Design review of a minibinder against peptide deformylase

The target was peptide deformylase from Alphaproteobacteria.

Target sequence: MAILKIAKMGHPVLRHRAAEVPDPTDPEIARLVRDMEETMADAGGVGLAAPQVHVPLRIVIFYVPAARNEDSRPVPLTCLINPVIEPLADDTADGWEGCLSVPGMTGLVPRWTRIRYRGVTPSGGEIDREASGFHARVVQHECDHLDGMLYPRRMRDLTTFGFVDEMKHGTATPVGEGDDDAPVPPADPVPE

Starting binder sequence: KGPFELMIEEAKKIAKRAVKNGASKEELLDIAKEFFKNLGMEIDDELYEEFEKFIDEELKKKNQ

A model of the two together, with the target as the first chain:
């Protein structure tokens, strides 16, 4: 068992599309998944993708505590290999996200409110699930890593992006939300 | 309200749901800890005491 090093924002492994896993049942995949589970638990996360541990393969793990689900039913620790996601509704909802590869920071991120996801497990079984709310958010967040996408790139309002420890110094009146004199955030991103 | 206060309100909302579902006080405090840990912050003693007070009040309401 090993605690793996976590790649941080800026590392090239986090920017590229991860490769398909040719044989999900390869014992080396199962070993990697076990190490990822130990790494996620040690770091206190609810999800982790293989690129975050410097392995550019299409593998994610996650779980959802019962308290985070509207129906109060937990999503057990799950491994998805070669996952596919599709939206089941057009609407999105904003939610606070944090990421082990963007340590100490948070931001409000729009995600589809309902999705269907499919994938293969290390045992060779198939997963086909519908998800909503926080469950759907976690799966979308983790699968974005497989396409080289970190959550700040999905944010619409970067004024909500910051270090959590610094945000606690804001008290009753955040910039731009409760102050008529606050500057308006830029509408368009700068092209590069 | 500031972004941090909104995060606290969200954590309290999650805890209230768990009270209705029979969670213990220890489980409720763990919910608050995990919420902020998922965002990258360990809660300090002051915030811990705030959640403890909130949870004690919610558990009293449930028993009424």

Every structure here, like every gain, loss or neutral effect, was a computational estimate and not a measurement.

The first candidate put alanine in place of the binder's Glu5 and valine in place of its Leu39, and was less likely to bind, by the model. Glu5, in the first helix, had only grazed the target's Thr171, whereas Leu39, in the second helix, had rested against the target's Trp96 and Glu97. The variant could not be placed on the target with confidence. Valine is shorter than leucine and may have failed to reach that strand, although the two substitutions were not tested apart. The starting design remained the parent sequence.

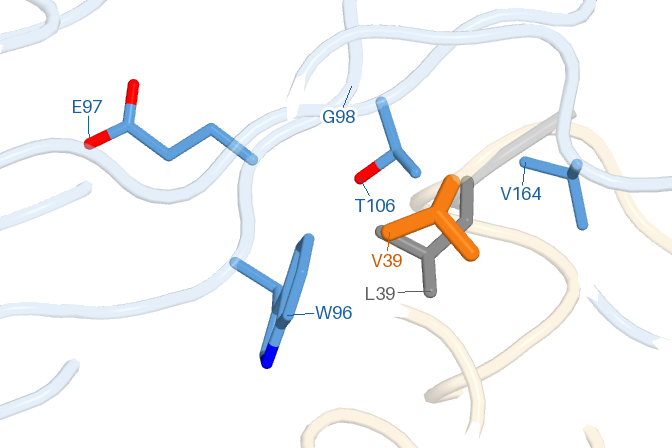
Valine in place of Leu39 near the target's Trp96 and Glu97, with the old side chain gray, the new one orange and target residues blue. The close-ups each come from a single predicted structure, whose polar contacts are dashed; the text counts only contacts that most of the models share.

Glutamate in place of Phe4, together with aspartate in place of Glu5, was predicted to diminish binding. The ring of Phe4 had lain against Met167 and Lys168 on a target helix, and the candidate had no reliable docked position. Methionine and the hydrocarbon stem of lysine offer a greasy surface, so a carboxylate was plausibly a poor exchange for the ring, even with a positive charge nearby. Aspartate, which favors helices less than glutamate does, may have added to the cost. Neither substitution was kept.

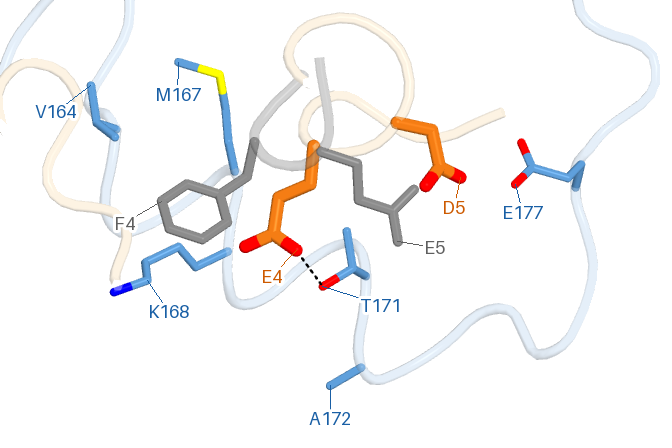
Glutamate in place of Phe4 and aspartate in place of Glu5, with the target's Met167, Lys168 and Thr171.

With methionine in place of Leu6, the modelled interface improved. The leucine had made no lasting contact from its position in the first helix, but the methionine reached the target's Trp96, against which the binder's Pro3, Met7 and Leu39 had been seated in the starting design. Methionine is long, unbranched and flexible, and its sulfur sits well against aromatic rings, so it probably covered a part of the tryptophan that leucine could not. This candidate became the parent sequence.

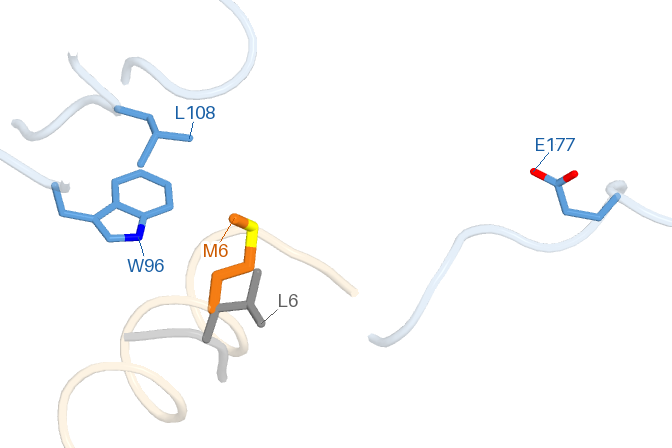
Methionine in place of Leu6, beside the target's Trp96 and Leu108.

The next candidate had tryptophan in place of Glu5 and leucine in place of Asn21, and the predicted effect was strongly negative. Glu5 had no stable target contact in the parent sequence, while Asn21, at the far end of the first helix, had formed a hydrogen bond with the target's Ser72. No dependable arrangement of the complex emerged. A leucine side chain cannot make that bond, and a bulky tryptophan may have disturbed the start of the helix, but their shares of the loss were unknown. Both were discarded.

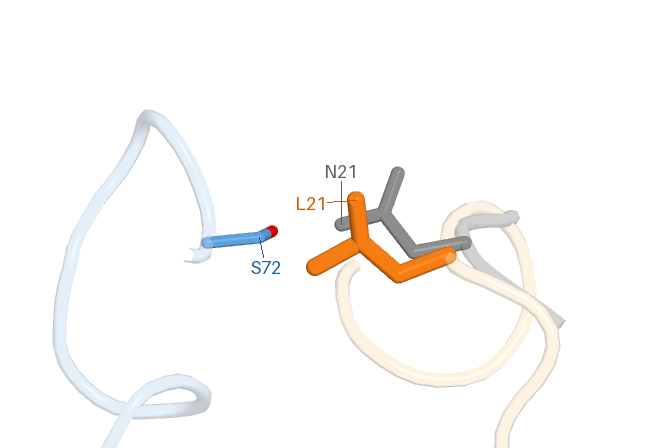
Leucine in place of Asn21 near the target's Ser72, with the variant laid onto the earlier design's pose.

Isoleucine in place of Met6 was predicted to diminish binding sharply. The methionine had leaned on the target's Trp96, and with isoleucine the binder's whole placement became uncertain. Losing that contact seemed an incomplete explanation, since the starting design had docked with a leucine that made none. Isoleucine branches right beside the backbone and may have crowded its neighbors or strained the helix. Met6 stayed.

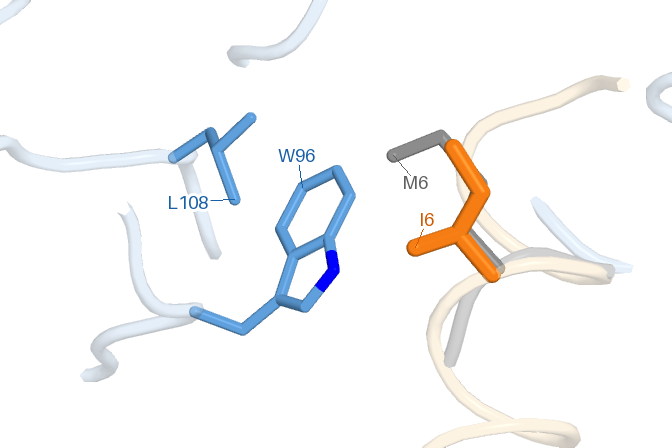
Isoleucine in place of Met6, with the target's Trp96 and Leu108.

A candidate with valine in place of Phe4 and alanine in place of Glu5 was far less likely to bind, by the model. Phe4 had covered the target's Met167 and Lys168, Glu5 had held no regular contact, and the variant found no convincing position. Valine kept the hydrophobic character that glutamate had removed earlier, which suggested that position 4 also needed the size or flat face of a ring. Both tests altered Glu5 as well, however, so this remained an inference. The parent sequence was unchanged.

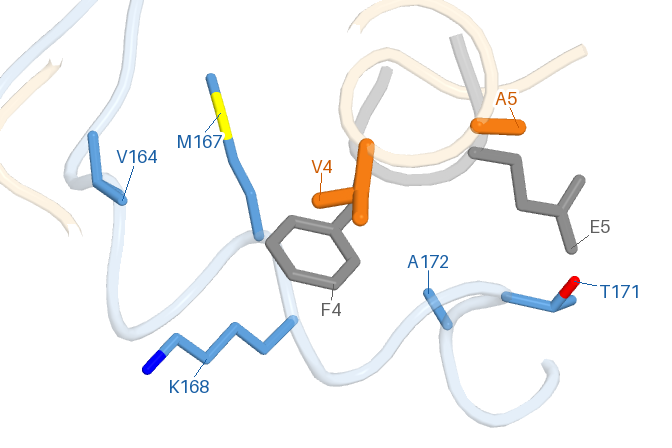
Valine in place of Phe4 and alanine in place of Glu5, near the target's Met167, Lys168 and Thr171.

Serine in place of Gly2, combined with arginine in place of Lys37, was predicted to boost binding. Near the binder's amino terminus, a faint contact with the target's Thr171 gave way to an equally faint one with Gly170. In the second helix, Lys37 had only brushed the target's Gly44, whereas the arginine lightly skirted the stretch from Ala41 to Gly44. Its broad guanidinium group suits exposed backbone carbonyls and the nearby acidic Asp42, but the contacts were tenuous and neither substitution could take the credit alone. Both entered the parent sequence.

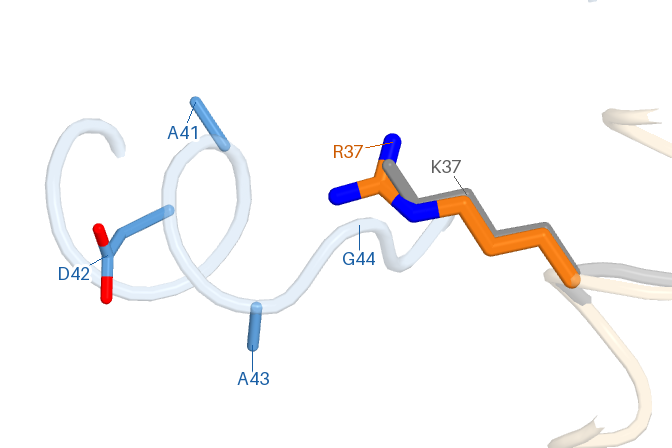
Arginine in place of Lys37, alongside the target's Ala41, Asp42, Ala43 and Gly44.

The predicted effect of methionine in place of Lys1 and leucine in place of Ala15 was positive. Neither position engaged the target consistently before or after, but elsewhere the binder's Glu10 gained a salt bridge with the target's Arg68. The larger leucine may have firmed up the binder's own fold and so adjusted how the first helix met the target, though contacts at the substituted positions did not explain the gain. Both substitutions were carried forward.

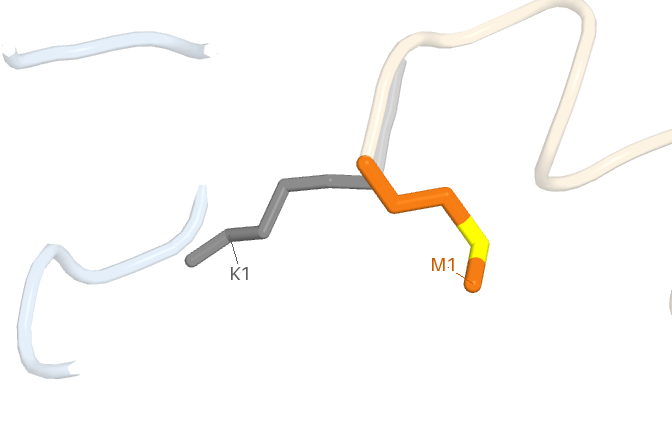
Methionine in place of Lys1, with no target residue close enough to be drawn.

When isoleucine in place of Met6 was paired with alanine in place of Leu39, the modelled interface deteriorated severely. Both original residues had touched the target's Trp96, with Leu39 also meeting Glu97, and the variant could not be docked with any certainty. Alanine would be expected to leave that strand less covered. Yet isoleucine at position 6 had caused a large predicted loss by itself, so this candidate said little about position 39. It was set aside.

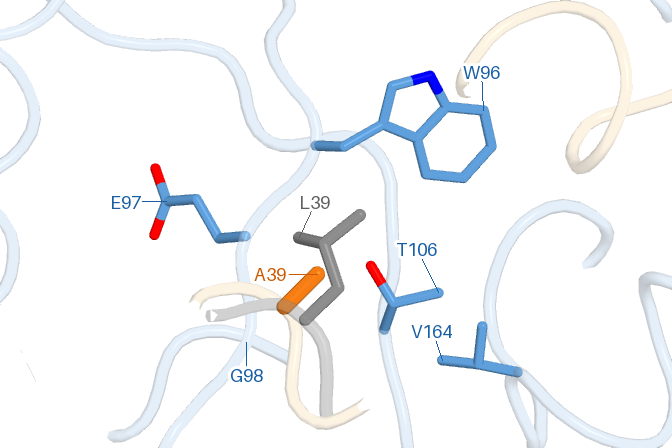
Alanine in place of Leu39 near the target's Trp96 and Glu97, with the variant laid onto the earlier design's pose.

Glutamate in place of Ala18 made the binder much less likely to bind, by the model. The alanine, late in the first helix, had no persistent target contact. The glutamate pressed against the target's Ala67 and formed a hydrogen bond with Ser72, while the binder's Met41, in the loop after the second helix, lost its contact with the target's Asp165. Fitting a larger, charged group here may have shifted the binder and loosened a distant part of the interface, outweighing the new local contacts. Ala18 was retained.

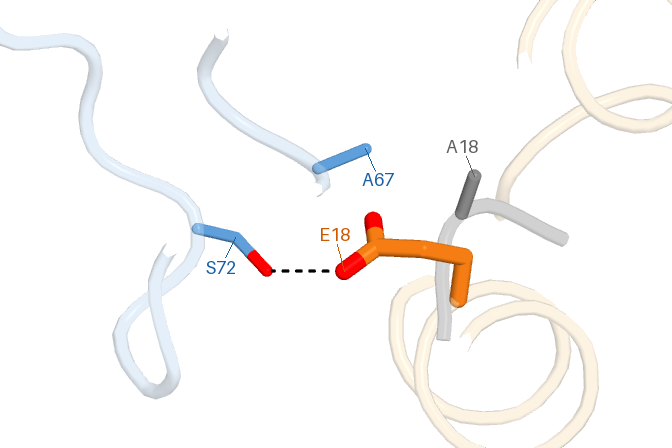
Glutamate in place of Ala18, with the target's Ala67 and Ser72.

Aspartate in place of Asn21 and lysine in place of Arg37 together had a negative predicted effect. The aspartate preserved the hydrogen bond to the target's Ser72. Arg37 in the current parent sequence donated a hydrogen bond to the backbone of the target's Asp42 and lay against Gly44, and lysine kept only the Gly44 contact. This suggested that arginine offered more than its charge, although a new negative charge near the target's Glu70 could also have been costly. Neither substitution was adopted.

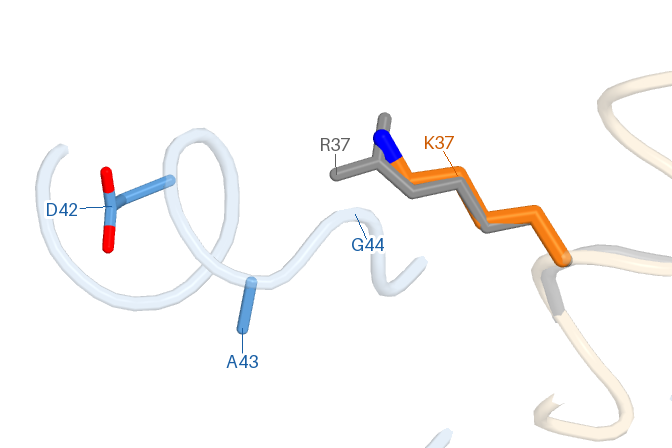
Lysine in place of Arg37, next to the target's Asp42, Ala43 and Gly44.

The modelled interface deteriorated markedly with valine in place of Ile31 and leucine in place of Phe35, both in the second helix. Position 31 still met the target's Ala67 and position 35 still met its Arg68, but the binder lost both the Glu10 salt bridge to Arg68 and the Met41 contact with Asp165. The smaller side chains may have let the binder settle differently, and an aromatic face is generally a better partner for arginine than leucine is. The parent sequence stood.

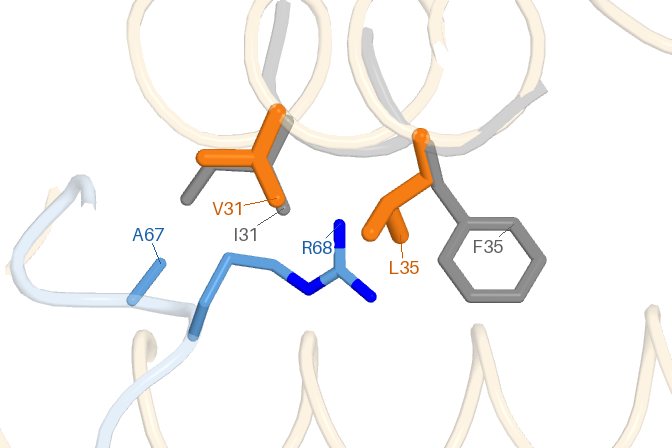
Valine in place of Ile31 and leucine in place of Phe35, facing the target's Ala67 and Arg68.

Valine in place of Ile14, with alanine in place of Gly40, was predicted to diminish binding greatly. The valine, in the first helix, still touched the target's Ala67 and Arg68, and position 40 stayed in marginal contact with its Gly104. Once again the binder's Glu10 lost Arg68 and its Met41 lost Asp165. Trimming Ile14 could have loosened the fit, or alanine could have resisted a loop conformation that glycine allowed. The causes could not be separated, and both substitutions were dropped.

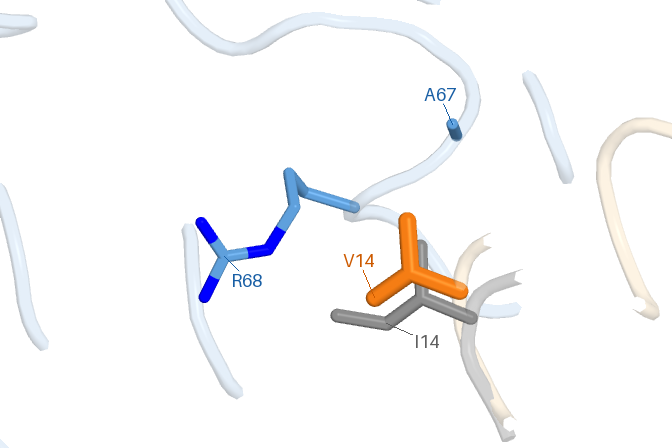
Valine in place of Ile14, by the target's Ala67 and Arg68.

Isoleucine in place of Leu29 left predicted binding essentially unchanged. Neither side chain made sustained contact with the target from this position in the second helix, which probably explained why the change of shape mattered so little. The parent sequence kept its leucine.

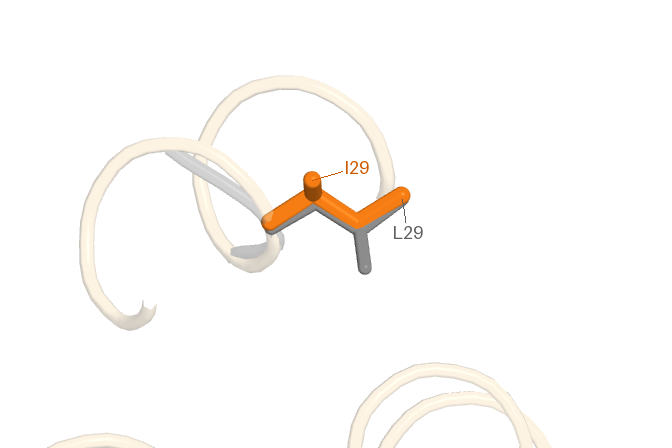
Isoleucine in place of Leu29, with no target residue near enough to be shown.

A candidate carrying lysine in place of Arg17 and glycine in place of Asn38 was less likely to bind, by the model. Arg17, in the first helix, had made hydrogen bonds to the backbone of the target's Ala67 and Asn69 while lying along Glu70. Lysine bonded to the backbone of Asn69 and Glu70, giving up Ala67. In the second helix, glycine lost the hydrogen bond from Asn38 to the backbone of the target's Gly44 and merely grazed Gly98. Either change in bonding, or glycine's tendency to loosen a helix, could have accounted for the decline. Neither substitution was retained.

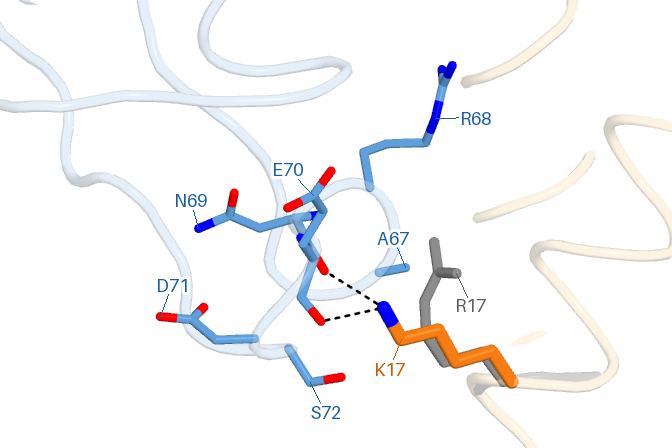
Lysine in place of Arg17, with the target's residues from Ala67 to Ser72.

For arginine in place of Met7 and isoleucine in place of Leu39, the predicted effect was heavily negative. Both original side chains had nestled against the target's Trp96, Leu39 against Glu97 too, and the variant had no trustworthy placement. Arginine can stack on tryptophan, but here it may have brought charge into a closely fitted hydrophobic cluster. Isoleucine, like valine and alanine before it, might not have matched the reach of leucine, though position 39 was never varied alone. The candidate was not taken forward.

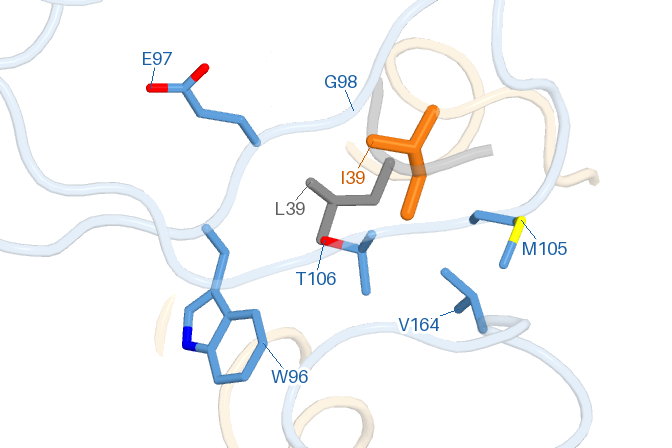
Isoleucine in place of Leu39, near the target's Trp96, Glu97 and Gly98.

The best design overall was therefore the parent sequence carrying Met1, Ser2, Met6, Leu15 and Arg37. It was far more likely to bind than the starting design, by the model, and its interface was predicted with confidence.

Final binder sequence: MSPFEMMIEEAKKILKRAVKNGASKEELLDIAKEFFRNLGMEIDDELYEEFEKFIDEELKKKNQ

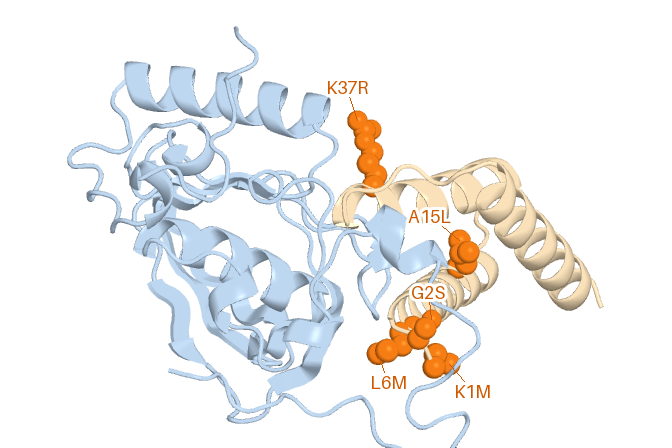
The whole final complex, with the target pale blue, the binder pale orange and the side chains that differ from the start as orange spheres.

The predictions favored a hydrophobic cluster around the target's Trp96, supplied by the binder's Pro3, Met6, Met7 and Leu39, with methionine at position 6 the only gain traced to a single substitution. They also favored an aromatic Phe4 against the target's Met167 and Lys168, and the full bulk of Ile14, Ile31 and Phe35 around its Ala67 and Arg68. In the best model, the binder's Glu10 and Asp44 paired with the target's Arg68 and Lys168, and its Met41 lay against Val164 and Asp165. Hydrogen bonding favored the binder's Arg17 for the target's backbone at Ala67 and Asn69, Arg37 and Asn38 for the backbone at Asp42 and Gly44, and Asn21 for Ser72.

The clearest things to avoid, according to the predictions, were isoleucine at binder position 6 and glutamate at position 18, each damaging on its own. Evidence from paired substitutions also argued, less directly, against shrinking the hydrophobic contact residues, putting charge at positions 4 or 7, and exchanging either interface arginine for lysine.